# A nanobody interface on a SnoaL-like protein

The surface covered by this nanobody brought together two helical segments, a strand and neighbouring loops, mixing aromatic and aliphatic side chains with polar ones. It belonged to a SnoaL-like domain-containing protein from the Mycobacterium simiae complex. All structures were computed, and every verdict on binding came from a prediction rather than a measurement.

Target sequence: MTELNHPQPQLVFDIVDTMDVDKLATLFAEGARVVFGNQAPYVGQEAIKRGAKDFFDTIAGLKHTLMRVWEVGDDTIAHVEATYQRKDGTEVSLPVATIYHTNGDGKIDDYRVFFDVTPIYM

Starting nanobody: QVQLVETGGGLVQPGGSLKLSCAASGSDSPFLIMGWYRQAPGKQRELVATMLKFGGIKSEDSVKGRFTISRDNAKNTVYLQMNSLKPEDTAVYYCNAVLIKDVDKHYWGQGTQVTVSS

The predicted pose of the binder on its target:
Amino acid sequence: MTELNHPQPQLVFDIVDTMDVDKLATLFAEGARVVFGNQAPYVGQEAIKRGAKDFFDTIAGLKHTLMRVWEVGDDTIAHVEATYQRKDGTEVSLPVATIYHTNGDGKIDDYRVFFDVTPIYM
Amino acid sequence: QVQLVETGGGLVQPGGSLKLSCAASGSDSPFLIMGWYRQAPGKQRELVATMLKFGGIKSEDSVKGRFTISRDNAKNTVYLQMNSLKPEDTAVYYCNAVLIKDVDKHYWGQGTQVTVSS
């Protein structure tokens, strides 16, 4: 008996680290909501891809290092260290909390990234 | 060609308020950074406040609590609400912008004069 209720955090972040908006979109349910920092939600596949592309276009690379995970029902809470490579060749690592909810089909329908984006650019 | 047009400068008494606006045009790419710098006579241009498309803000300490930056991303417009103005705020205020597609290139407006005087 195999329990396949939701995507494993390491797999989720490996896909995000590709910076490939089409691969990223495969994680999400049709009407999923993504909240990035303090921004208004991106709702649905097209808005999520557009928002992700806008962010990815500002950086040269991305790597999540998984620090700790909690699973509470269908919610996954991950503390990660996210390393952002800048276009000028420098990088910055930031603490990030990511919380996602997985629906009955194994798709993420709510994905929230809690962090301060400012040190990437300022 | 990117163009930045500042408005809202003028003469105001100490303690007064002004709201600056800067409308950006000439690019299909969204703006990552929009913000304000100022240059007083005989001084170097200095940061006043900047704002990221993604919501981060950085402000000079001397204006915190008095100046508020905001953006309307749909209009590619950044605002600076300046309250409790002091004579030392007198300067030419310049709009600054950076495109998502070219994060290393800063664009500048022509500037708008703010004068705080009795």

Numbering ran sequentially along each chain, without an antibody scheme. In the starting model, the binder's Leu52 and Phe54 in CDR2 lay against target Val117 and Tyr121, while its Lys53 formed a salt bridge with target Asp54. Binder Leu32 in CDR1, with Ile100 and Val103 in CDR3, gathered around target Thr58. Each variant was made from the running best and compared with it; all mutations were in the binder.

## The surface around target Tyr121

The first variant combined Met51 to Leu with Leu52 to Ile, both in CDR2, and predicted binding was greatly improved. Residue 51 lost a marginal contact with target Met122. Residue 52 kept target Tyr121 but exchanged Val117 and Met122 for Thr118. Isoleucine branches closer to the backbone than leucine and may have fitted this helix better, although neither mutation was tested alone. Both were carried forward.

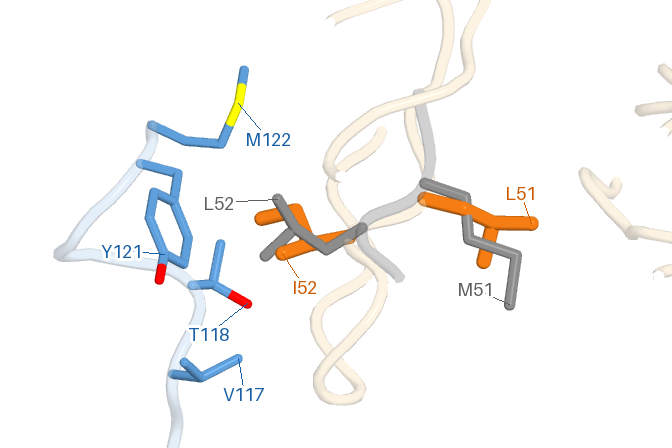
Leu52 to Ile and Met51 to Leu near target Val117, Thr118, Tyr121 and Met122, with old side chains gray, new ones orange and target residues blue. In every panel, a dashed line is a polar contact in that particular model; some don't hold up in repeat predictions, and the text doesn't count them.

Ile52 to Arg together with Phe54 to Arg ranked far lower, and no reliable binding mode emerged. The original pair had covered a largely hydrophobic surface, including target Phe36, Phe55, Val117 and Tyr121, where two positive charges were probably hard to accommodate.

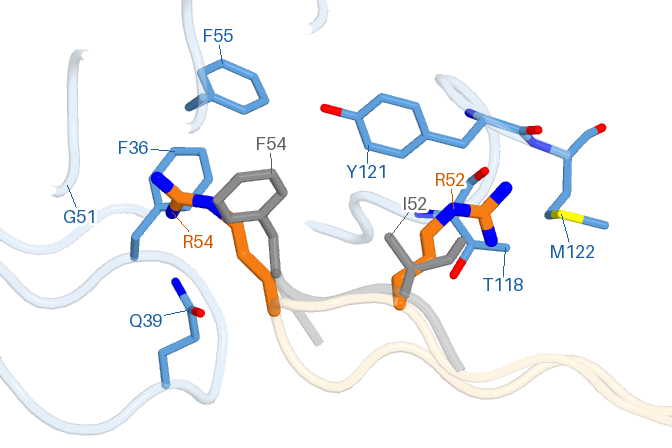
Phe54 to Arg and Ile52 to Arg, laid onto the earlier design's pose, near target Phe36, Phe55 and Tyr121.

Leu32 to Tyr was also predicted to bind far worse. Leucine had rested against target Thr58 and Tyr121, and the larger ring may not have fitted there, but the modelled complex was too uncertain to tell.

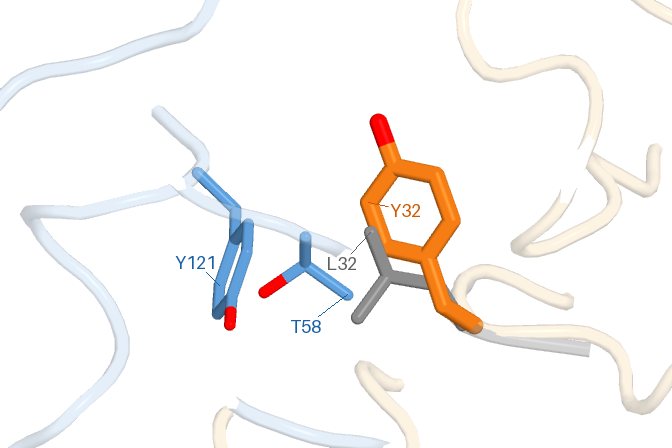
Leu32 to Tyr beside target Thr58 and Tyr121.

Combining Ile52 to Leu with Val103 to Thr sharply reduced predicted binding. Leu52 shifted from target Thr118 back to Val117, while the more polar Thr103 left target Thr58 and only grazed Lys87. Either change could have been responsible.

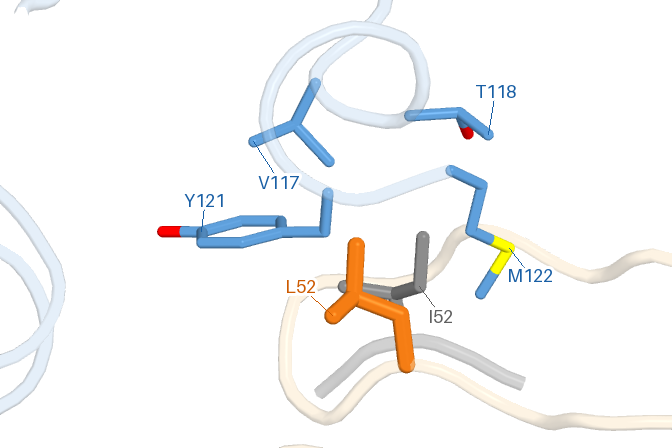
Ile52 to Leu beside target Val117, Thr118, Tyr121 and Met122.

Leu32 to Arg was far inferior by the score. Arginine hydrogen-bonded to the backbone of target Tyr121 but lost Thr58. Binder Val103 also left Thr58, gaining target Asp88, and binder Lys53 and Ile100 left target Asp54. The new bond apparently did not compensate for the loosened packing along that helix.

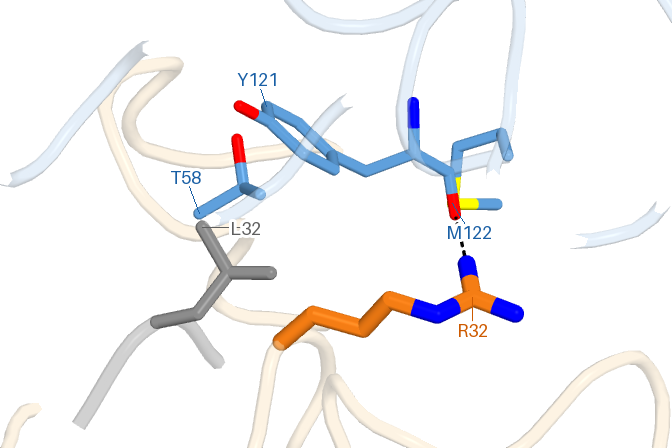
Leu32 to Arg beside target Thr58, Tyr121 and Met122.

## The rim and the aromatic patch

Ile57 to Thr in CDR2, paired with Ile100 to Val, ranked lower. Residue 57 still only brushed target Thr118, and residue 100 retained target Asp54 and Thr58. Both replacements offered less hydrophobic surface, but the contacts did not explain the decline.

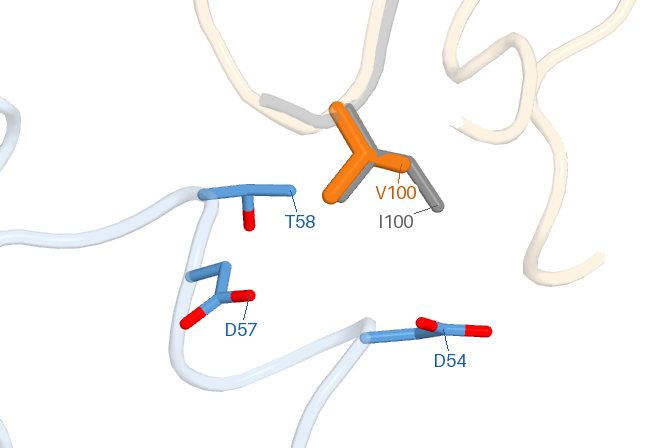
Ile100 to Val beside target Asp54, Asp57 and Thr58.

With Pro30 to His in CDR1 and Thr50 to Ile in CDR2, predicted binding was essentially unchanged. Histidine lost proline's faint contact with target Asp54, and isoleucine lay against target Met122 as threonine had. Neither mutation was retained.

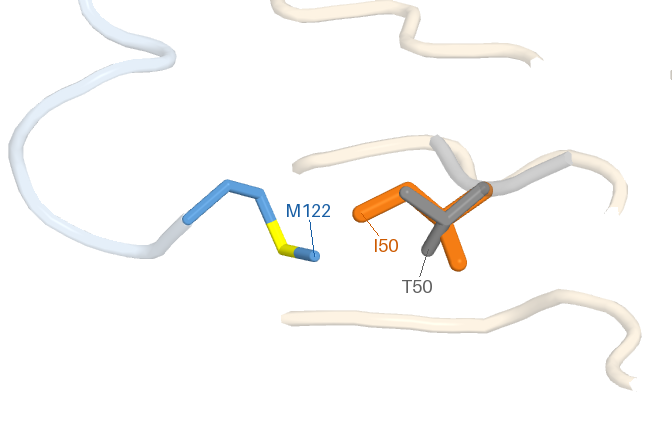
Thr50 to Ile beside target Met122.

Phe54 to Trp with Ile100 to Tyr was predicted to bind worse. Trp54 kept most of the phenylalanine's partners, lost target Thr58, and added hydrogen bonds to target Tyr42 and the Asn38 backbone. Tyr100 met the same residues as isoleucine. Binder Ile57 gained a backbone hydrogen bond with target Thr118, while binder Lys53 left target Asp54. These contacts did not reveal which mutation was costly.

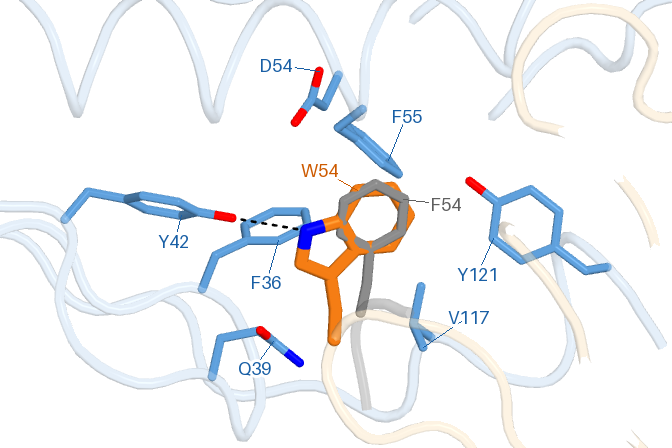
Phe54 to Trp among target Phe36, Gln39, Tyr42, Phe55, Val117 and Tyr121.

Ile57 to Leu alone ranked about level with the running best and was not adopted. Both isomers made only glancing contact with target Thr118, so their shape probably mattered little.

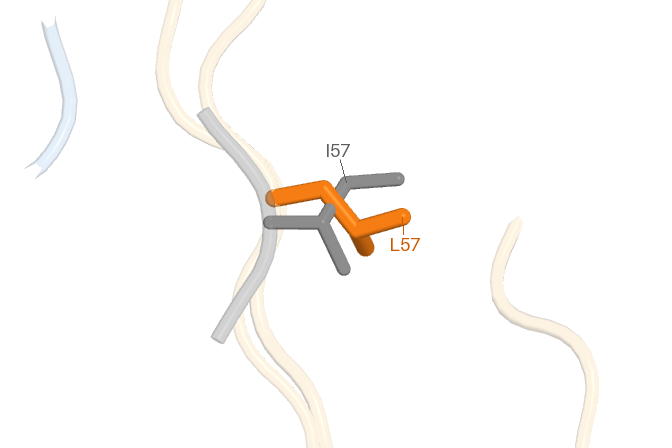
Ile57 to Leu, with no target residue close enough to be drawn.

Ile52 to Thr greatly reduced predicted binding and left no dependable model of the complex. Threonine shares isoleucine's branching but is smaller and carries a hydroxyl, suggesting that packing against target Thr118 and Tyr121 needed nonpolar bulk.

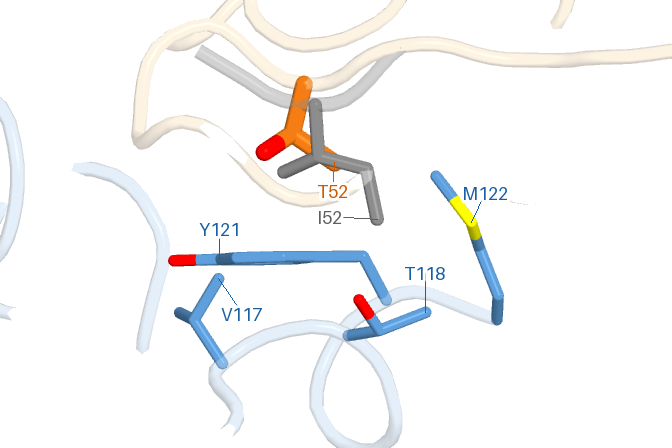
Ile52 to Thr near target Val117, Thr118, Tyr121 and Met122.

Phe54 to Gln ranked far lower. Glutamine kept target Phe36, Gln39 and Val117 and made a backbone hydrogen bond with Asn38, but lost target Asp54, Phe55, Thr58 and Tyr121. Binder Lys53 also left target Asp54. A slender polar chain seemed unable to fill the space the ring had occupied.

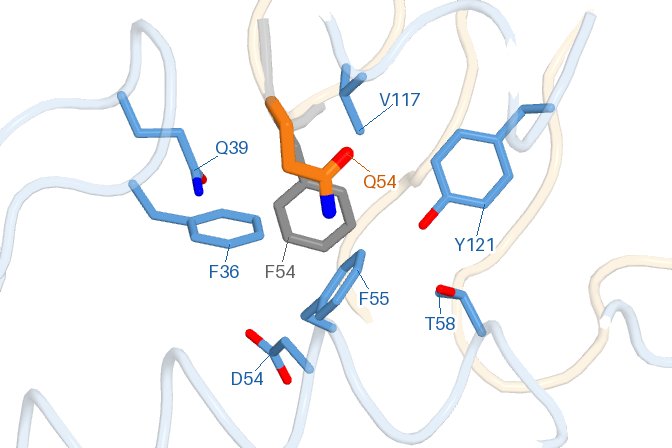
Phe54 to Gln near target Phe36, Gln39, Phe55, Val117 and Tyr121.

Phe54 to Trp on its own improved predicted binding and became the running best. Tryptophan gave up target Thr58 but preserved the aromatic packing, and formed hydrogen bonds with target Asn38, Gln39 and Tyr42, the first two involving backbone atoms. Binder Ile57 again bonded to target Thr118, and binder Lys53 again left target Asp54. The indole probably suited a hydrophobic site with a polar edge. This result also implicated Tyr100 in the earlier pair's decline.

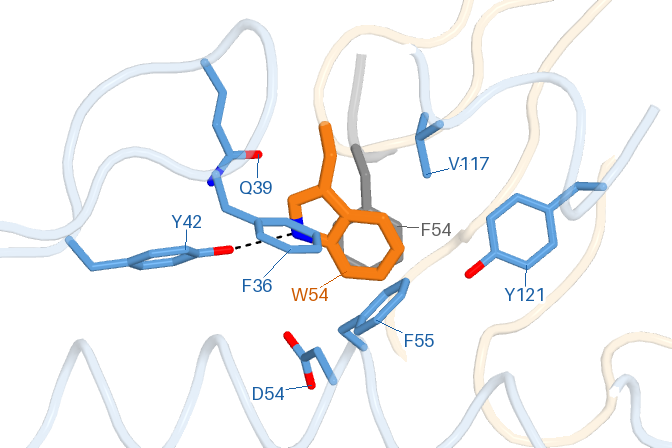
Phe54 to Trp among target Phe36, Gln39, Tyr42, Phe55, Val117 and Tyr121.

## Around target Lys87 and Thr118

Ile57 to Leu with Val103 to Lys was inferior by the score. Leu57 preserved the backbone hydrogen bond with target Thr118, whereas Lys103 kept target Thr58 but lost Lys87. Because Leu57 had been neutral earlier, the lysine was the likelier cause, perhaps through repulsion between like charges.

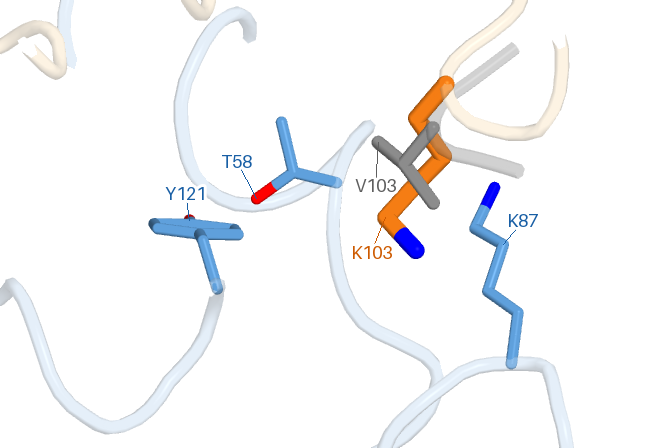
Val103 to Lys near target Thr58, Lys87 and Tyr121.

The variant carrying Ile52 to Leu and Val103 to Ile was predicted to bind far worse. Leu52 again traded target Thr118 for Val117, and Ile103 lost target Thr58. Binder Trp54 lost its bonds to target Asn38 and Tyr42, and framework Leu47 left target Met122. Binder Lys53 regained its salt bridge and Ile100 reached target Asp57, suggesting a shift to a less favorable fit.

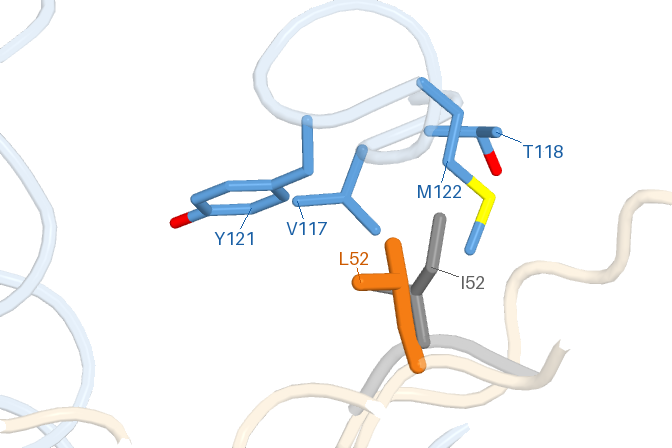
Ile52 to Leu beside target Val117, Thr118, Tyr121 and Met122.

Ile33 to Val in CDR1 with Gly55 to Val in CDR2 ranked far lower. Residue 33 lost its light contacts with target Tyr121 and Met122. Val55 pressed against target Thr118, which binder Ile52 no longer reached, and binder Leu47 and Thr50 left Met122. A side chain in place of glycine may have crowded the loop, though its effect was not isolated.

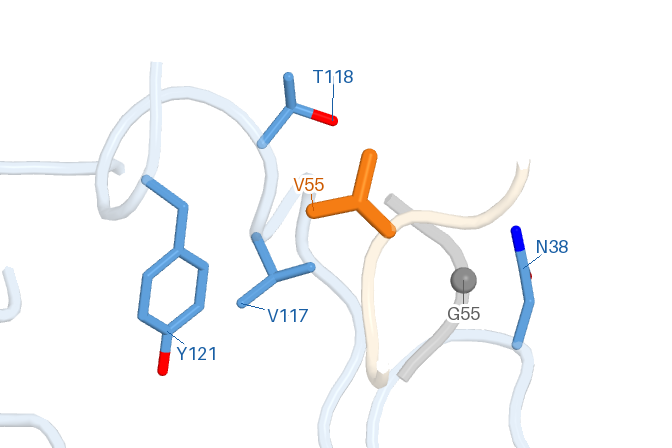
Gly55 to Val near target Asn38, Val117, Thr118 and Tyr121.

Reverting both Ile52 to Leu and Trp54 to Phe greatly reduced predicted binding. Leu52 moved from target Thr118 and Met122 to Val117. The hydrogen bonds of binder residues 54 and 57 disappeared, while the Lys53 salt bridge returned. Leu51 was still present, so the large drop supported, without proving, a major role for Ile52.

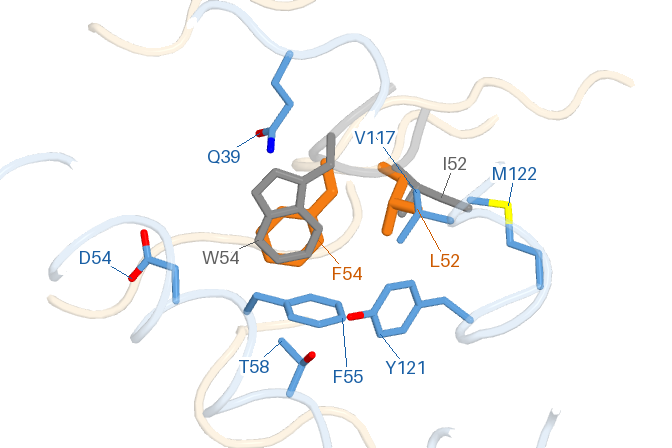
Trp54 to Phe and Ile52 to Leu near target Gln39, Phe55, Val117, Tyr121 and Met122.

Ile57 to Val left predicted binding about the same and was not kept. The hydrogen bond with target Thr118 persisted, as expected if it relied on the binder's backbone rather than its side chain.

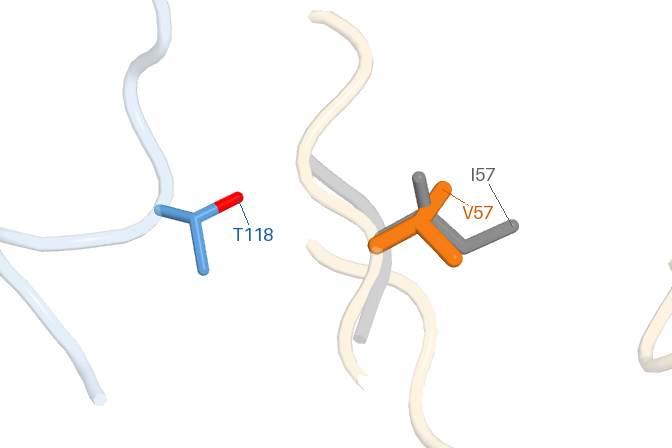
Ile57 to Val beside target Thr118.

## The interface as a whole

The best design carried Met51 to Leu, Leu52 to Ile and Phe54 to Trp. It ranked far above the start, with a confidently predicted interface.

Final nanobody: QVQLVETGGGLVQPGGSLKLSCAASGSDSPFLIMGWYRQAPGKQRELVATLIKWGGIKSEDSVKGRFTISRDNAKNTVYLQMNSLKPEDTAVYYCNAVLIKDVDKHYWGQGTQVTVSS

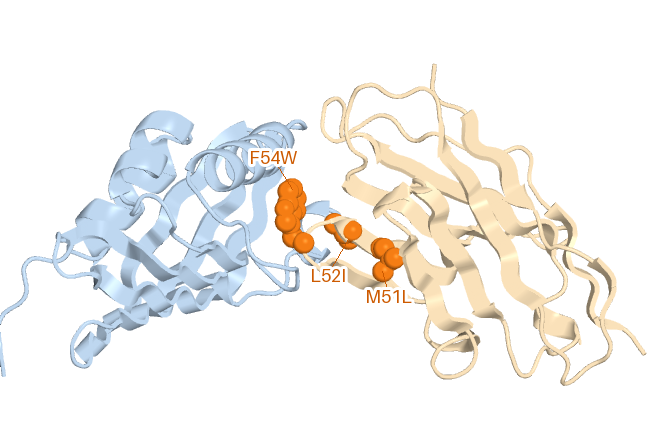
The final complex, with the target pale blue, the binder pale orange and side chains that differ from the start as orange spheres.

The predictions favored an interface built around CDR2. Binder position 54 called for a large aromatic against target Phe36, Phe55, Val117 and Tyr121, preferably tryptophan, which also bonded to the adjoining loop. Position 52 favored isoleucine against target Thr118, Tyr121 and Met122: threonine ranked far lower, as did every return to leucine, though always alongside another mutation. Leu32, Ile100 and Val103 were best left as moderate-sized aliphatic residues around target Thr58, while position 57 tolerated leucine or valine.

The predictions disfavored polar or charged replacements at binder positions 32, 52 and 54, and tyrosine at 32 or 100. Less certainly, they argued against lysine at 103 and replacing Gly55. An added hydrogen bond or salt bridge did not rescue variants that disturbed the hydrophobic packing.